# Nanobody recognition of an ASCH domain-containing protein

This site on an ASCH domain-containing protein from Mycobacteriales posed a mixed chemical problem. Its helix, strands and loops placed nonpolar side chains beside glutamates and exposed backbone, so a binder had to cover hydrophobic surface without stranding polar groups.

Target sequence: MATVTLERAAVMSIHPQYASAIMQGKKTIEFRKRRLASDISTVWVYATAPIKRIVGSFTIKSTVELTPEAMWKEYGTSGCIDEDAFFAYYQSGQTAIGLLVEEFAPLDRPVLLGEILPSGVPPQSFAYVDNYQWPAAVV

Starting nanobody: DVQLVESGGGVVQPGGSLRLSCVASGYTFSIGGMGWYRQAPGKEREKVAHIYSSGRILYADSAKGRFTISRDESKNTVYLQMNSLRPEDTAAYYCRAIDVRIMDSYWGQGTLVTVSS

Computed backbone of the complex, before any changes:
Amino acid sequence: MATVTLERAAVMSIHPQYASAIMQGKKTIEFRKRRLASDISTVWVYATAPIKRIVGSFTIKSTVELTPEAMWKEYGTSGCIDEDAFFAYYQSGQTAIGLLVEEFAPLDRPVLLGEILPSGVPPQSFAYVDNYQWPAAVV
Amino acid sequence: DVQLVESGGGVVQPGGSLRLSCVASGYTFSIGGMGWYRQAPGKEREKVAHIYSSGRILYADSAKGRFTISRDESKNTVYLQMNSLRPEDTAAYYCRAIDVRIMDSYWGQGTLVTVSS
Repeated sequence: MATVTLERAAVMSIHPQYASAIMQGKKTIEFRKRRLASDISTVWVYATAPIKRIVGSFTIKSTVELTPEAMWKEYGTSGCIDEDAFFAYYQSGQTAIGLLVEEFAPLDRPVLLGEILPSGVPPQSFAYVDNYQWPAAVV
Repeated sequence: DVQLVESGGGVVQPGGSLRLSCVASGYTFSIGGMGWYRQAPGKEREKVAHIYSSGRILYADSAKGRFTISRDESKNTVYLQMNSLRPEDTAAYYCRAIDVRIMDSYWGQGTLVTVSS
């Protein structure tokens, strides 16, 4: 009898302007250089300075892999990023990875990174964590 | 200062309907999204529905097909139309507004919904 018992999530460092756009429902695709492991469906958003907190999570609808040019043509408007910035992110010949955002779930209260990653060090790209309960909302 | 004031709660029989309202002052939909949460006695607070500043809408599974969230930007108000109410919908209902400038939330004081025969 096989049991699927492991559930993981990724933690990503995202600049506040892009995290804001995700939270507003304007940014529906997150552009990356590398795929996440196939078992990852949830991404915890660490908003970088000056916020420096995990603010919530988003679920991945699907992952697309295209050239940067094709990705921009198909999904550029959904990424909430200037064209100059998008193409500066990718080098010549590099594949673009797009994580389509299904739902953003804000935490009741933002938390410090060390509550999720013991090191407290923001990941350079992403880090995997076990999917745990978040602190209860304060009313 | 942002203030959220919920109204429209009450006592209703199973199968009935209620429309909740949340009036926001000091807030505009462009700085975040608004949603409804509920907390039944002895339970954790849970999301019911959310409307993003973009206009995208999400529902919890328990609300799909029975509840409708909407907003009126001119009145700075978010609504929750609740139809086909069941005893398990009995809870305090809270309005939440997201502020992306600080990446945190404002909460209303809640409005009580009781569904009983």

All structures and outcomes described here were computed and remain unverified by experiment. Numbering is sequential along each chain and follows no antibody scheme. Each variant was made from and compared with the working design, the best so far, and mutations were carried forward only where stated.

## The CDR loops along the target's helix and strand

With L58K and D104T, the binder was predicted to bind much less strongly. Its L58 in CDR2 had rested against target E103, and its D104 in CDR3 against target P110. The variant could not be placed reliably, and the effects of the two mutations could not be separated.

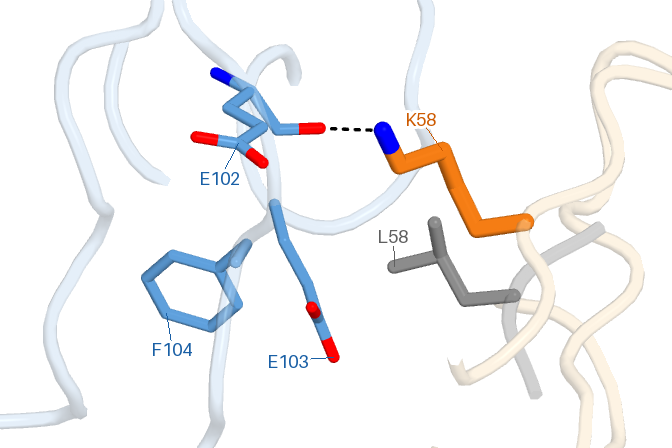
Binder L58K is shown near target E102, E103 and F104, with the old side chain gray, the new one orange and target residues blue. Only one of the repeated predictions is pictured each time, with dashes for its possible hydrogen bonds; only those that persist from model to model count as bonds in the text.

The Y52R variant was expected to bind far more weakly than the working design. Binder Y52 had lain against target Q24 and G25 and hydrogen-bonded to the F104 backbone. No dependable complex emerged with arginine, suggesting that a flexible, charged side chain could not replace the flat ring and its hydroxyl.

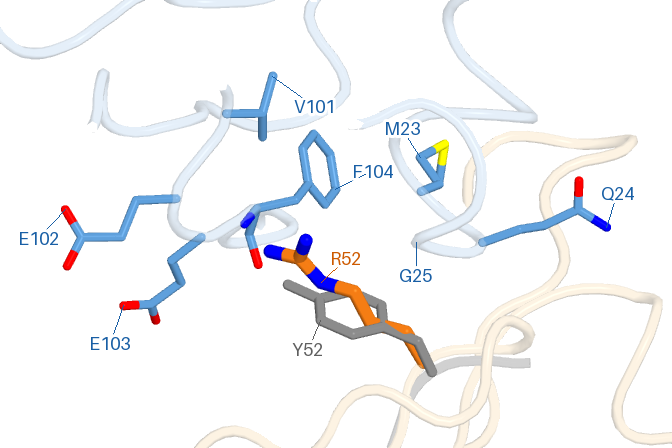
Binder Y52R is laid onto the earlier design's pose near target M23, Q24, G25 and F104.

When Y52K and V100W were introduced, predicted affinity fell sharply. Besides removing the tyrosine, this replaced binder V100, which had contacted target S20, M23 and Q24 and made a backbone hydrogen bond to S20. Loss of the ring or crowding by tryptophan could have been responsible, but the binding geometry was too uncertain to tell.

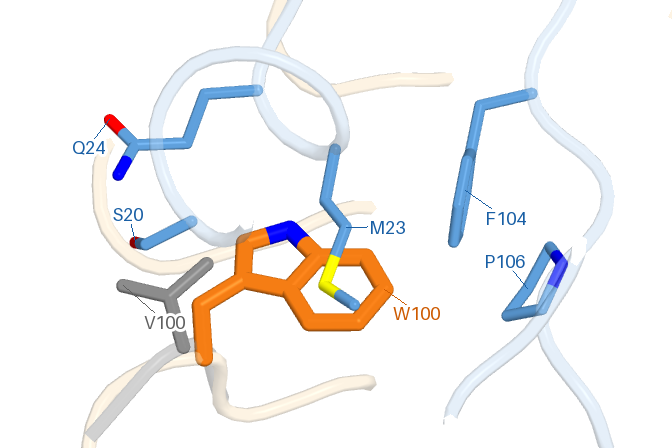
Binder V100W is shown with target S20, M23, Q24, F104 and P106.

Edited by S30Y and I102M, the binder was predicted to bind much less strongly. Its S30 had made a backbone hydrogen bond to target Q24, while its I102 had only grazed target I51. The variant had no reliable placement, leaving the cause unresolved.

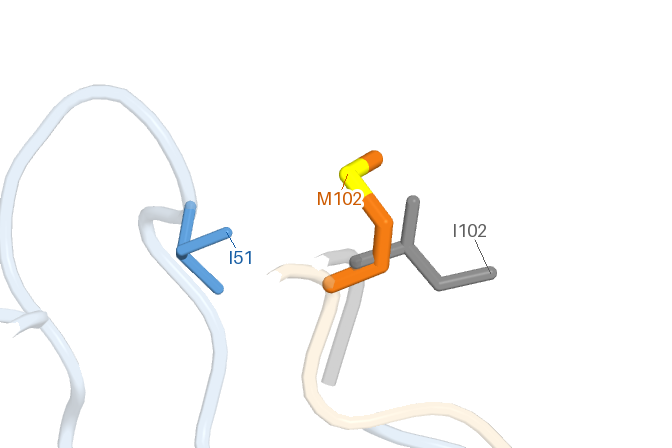
Binder I102M is laid onto the earlier design's pose beside target I51.

## CDR2 and its neighbours at target E103 and Q24–G25

The L58E variant was expected to bind more tightly, and it became the working design. Like the leucine, binder E58 lay against target E103, now bringing two negative charges together. Such a pairing is normally unfavorable, so the contacts did not explain the gain.

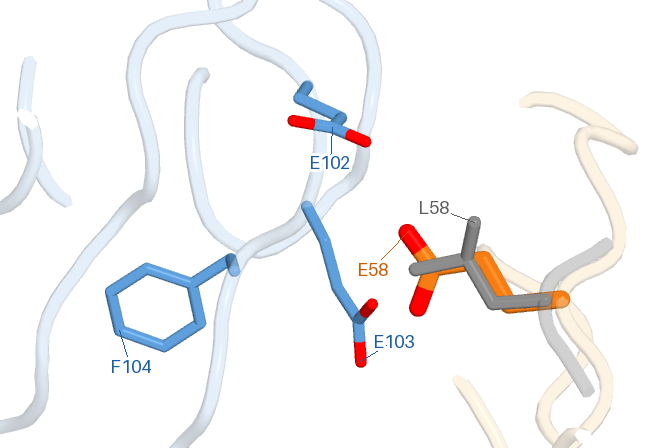
Binder L58E is shown beside target E102, E103 and F104.

When S54A was introduced, predicted affinity dropped steeply. Binder A54 kept the backbone-to-backbone hydrogen bond with target Q24, but lost serine's additional bonds to the Q24 and G25 backbone and its close fit against G25. In this background, the hydroxyl appeared to help secure the loop.

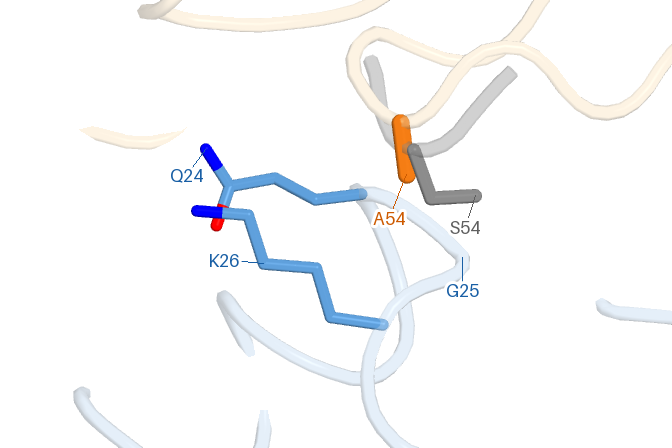
Binder S54A is shown with target Q24, G25 and K26.

With I31D and S54N, the binder was predicted to bind far less strongly. Its residue 31 remained marginal to target Q24. Binder N54 still bonded to the target G25 backbone but no longer to Q24, and binder Y52 lost its bond to target F104. The longer amide may have displaced CDR2, although the new aspartate could also have contributed.

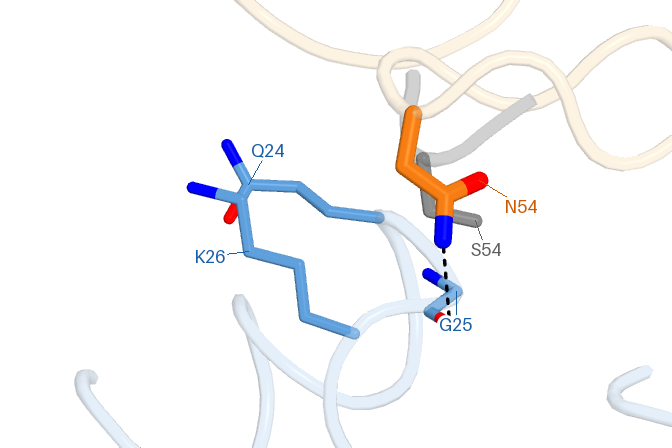
Binder S54N is shown with target Q24, G25 and K26.

## The base of CDR3 at target P106

The R96T variant was expected to bind more weakly. Binder R96 had leaned on target P106 and hydrogen-bonded to the L107 backbone, whereas the shorter threonine scarcely reached P106. Binder framework residues Y37 and K47 gained contacts while S30, S54 and V100 lost some, suggesting that the nanobody had shifted at the expense of its loops.

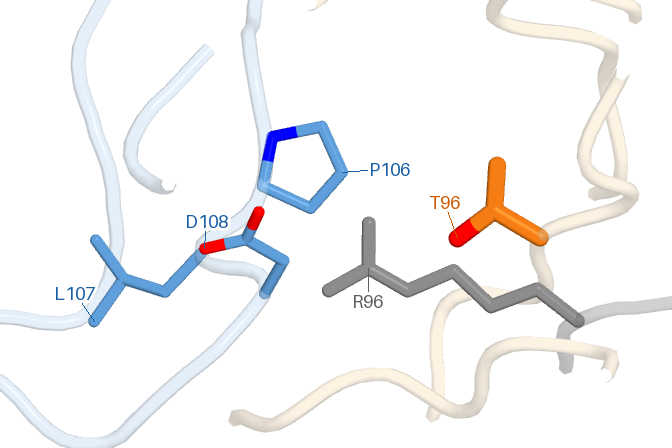
Binder R96T is shown with target P106, L107 and D108.

## CDR1 and CDR2 at the end of the target helix

When I31Y and S53G were introduced, predicted affinity fell greatly. Binder I31 had only brushed target Q24, while binder S53 had hydrogen-bonded to that residue's backbone. No trustworthy arrangement was found for the variant. Glycine may have loosened CDR2, or tyrosine may have been too large.

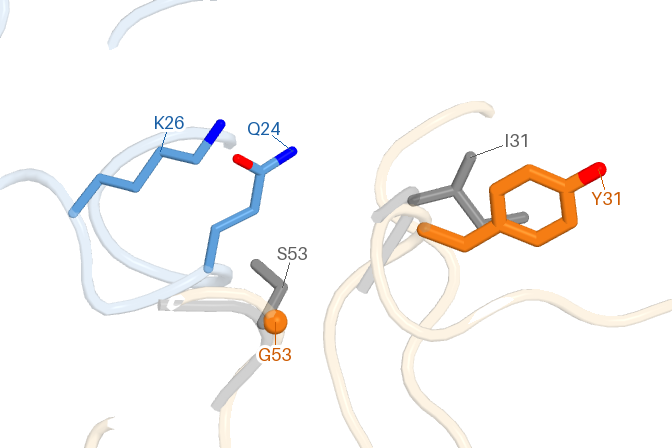
Binder S53G and I31Y are shown near target Q24 and K26.

Carrying S30L and S54Y, the binder was predicted to bind much less strongly. Both serines had formed hydrogen bonds with target Q24, and S54 also with G25. The variant's position was uncertain, but this close approach to the target backbone plausibly left little room for larger residues.

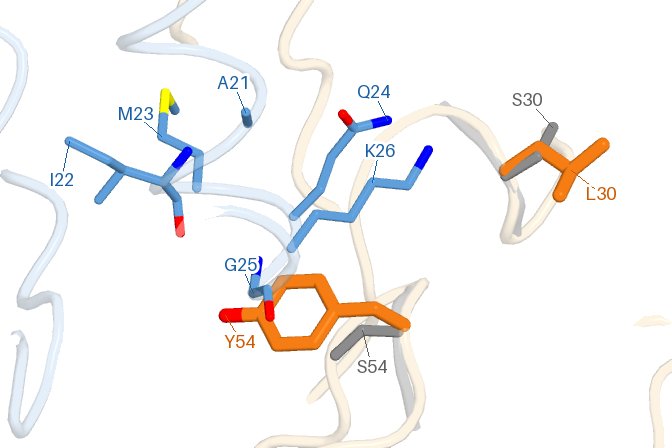
Binder S54Y and S30L are laid onto the earlier design's pose near target M23, Q24, G25 and K26.

## The CDR loops across target M23–K26 and E103–P106

The variant with E58D and I98L was expected to bind more tightly, and both mutations entered the working design. Binder D58 stayed against the like-charged target E103, and binder L98 kept the contact with target P106. A shorter acid or a differently branched hydrophobe may have fitted better, but the unchanged contacts singled out neither.

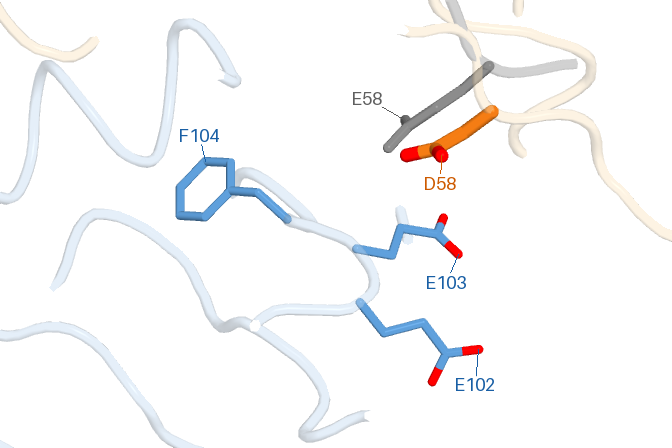
Binder E58D is shown beside target E102, E103 and F104.

When S54A was put into this new working design, predicted affinity again fell sharply. Alanine retained the main-chain bond with target Q24 and a contact with K26, but lost the hydroxyl's bonds and the fit against G25. Binder S30 and S53 also lost their bonds to Q24, and D58 its packing with target E103, suggesting a wider disturbance.

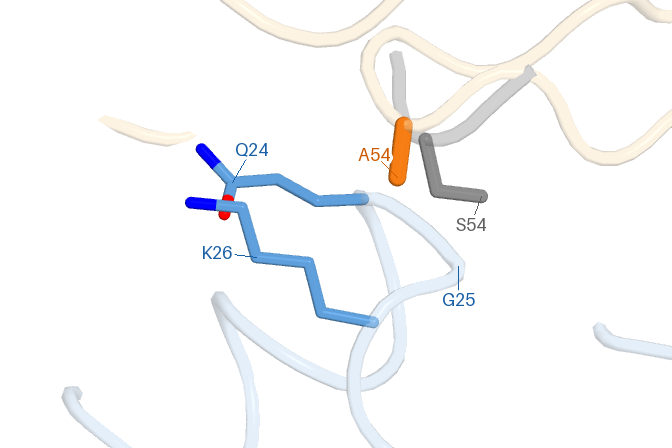
Binder S54A is shown near target Q24, G25 and K26.

With F29S and S54A together, the binder was predicted to bind more strongly, and both were carried forward. Binder residue 29 made no stable target contact before or after. A54 lacked the hydroxyl's bonds but kept its main-chain bond with target Q24 and stayed against G25 and K26. Binder L98 gained contacts with target M23 and F104, although binder S30, S53 and V100 lost hydrogen bonds.

Because S54A alone had fared badly in the same background, the reversal was attributable to F29S. It may have let the loops settle differently, trading polar contacts for hydrophobic burial. F29S was not examined alone.

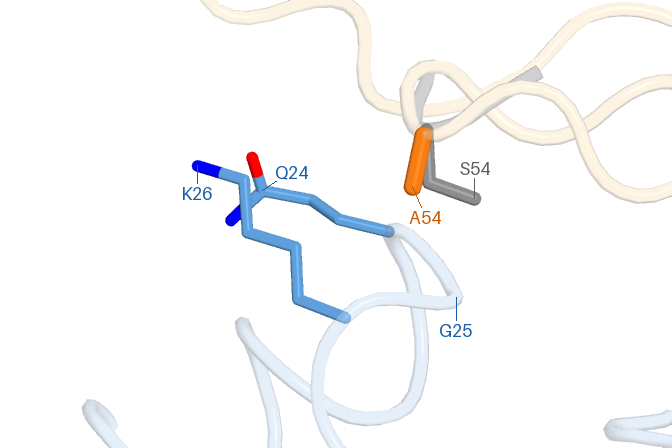
Binder S54A is shown alongside target Q24, G25 and K26.

The variant with D58G and L98D was expected to bind far more weakly. Binder G58 gave up the contact with target E103, and D98 kept target P106 but lost M23 and F104. A new bond from binder S105 to the target D108 backbone did not compensate. A carboxylate was probably costly in that nonpolar patch, though neither mutation was isolated.

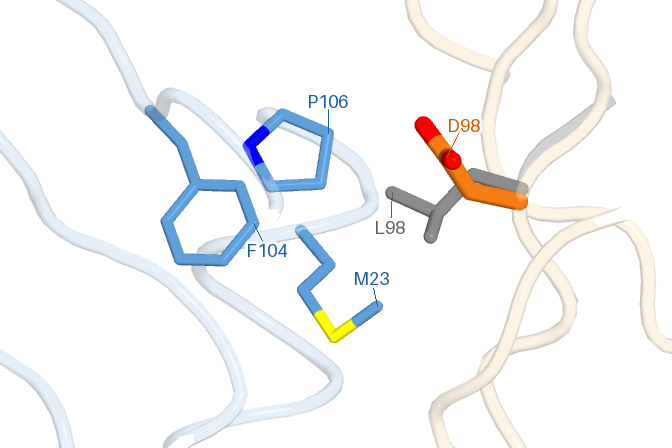
Binder L98D is shown with target M23, F104 and P106.

When Y52I and S53N were introduced, predicted affinity dropped steeply. Binder Y52 had covered target M23, Q24 and G25 and bonded to the F104 backbone, while S53 had only skimmed Q24. The variant gave no reliable complex. Loss of the tyrosine was the likelier cause, but asparagine could not be excluded.

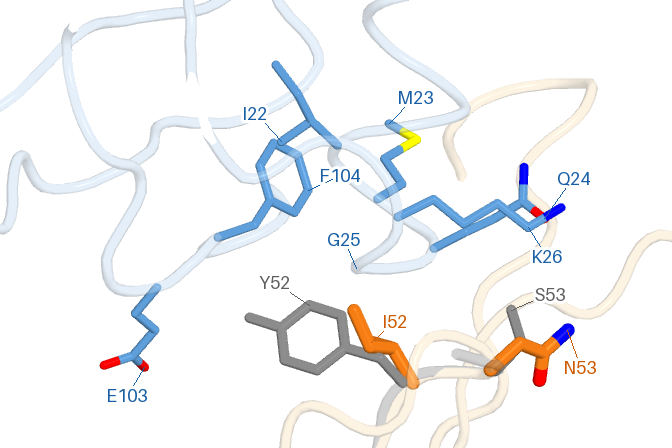
Binder Y52I and S53N are shown near target M23, Q24, G25 and F104.

## The interface as a whole

The best design carried F29S, S54A, L58D and I98L, and was predicted to bind far more strongly than the starting nanobody.

Final sequence: DVQLVESGGGVVQPGGSLRLSCVASGYTSSIGGMGWYRQAPGKEREKVAHIYSAGRIDYADSAKGRFTISRDESKNTVYLQMNSLRPEDTAAYYCRALDVRIMDSYWGQGTLVTVSS

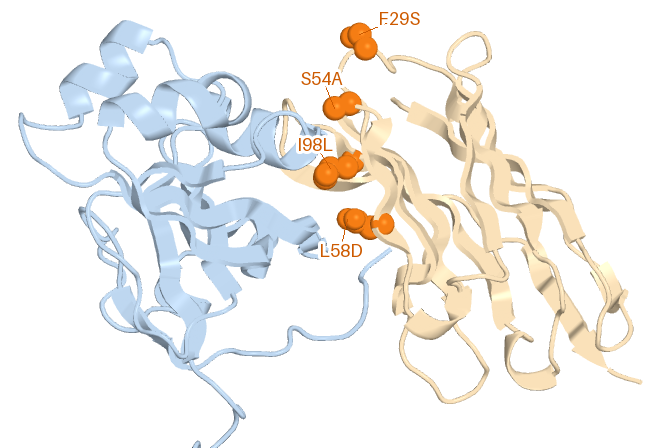
The final complex is shown with the target pale blue, the binder pale orange and the side chains that differ from the start as orange spheres.

The predictions favored a binder that combined hydrogen bonds to the target backbone with nonpolar cover. Binder Y52 and R96 bonded to target F104 and L107, respectively, and every variant replacing either fared worse. Hydrophobic binder residues L98, V100 and M103 covered the patch around target M23. Binder K47 formed a salt bridge with target E103 and R56 bonded to the E102 backbone, though these residues, like M103, were never varied.

At binder position 58, the predictions favored an acid despite the neighbouring target E103. Position 54 suited a small residue: serine alongside F29, or alanine when paired with S29. The changes to avoid, mostly inferred from paired mutations, were added bulk at binder positions 30, 54 and 100, charge at 98, and loss of the tyrosine at 52 or the arginine at 96.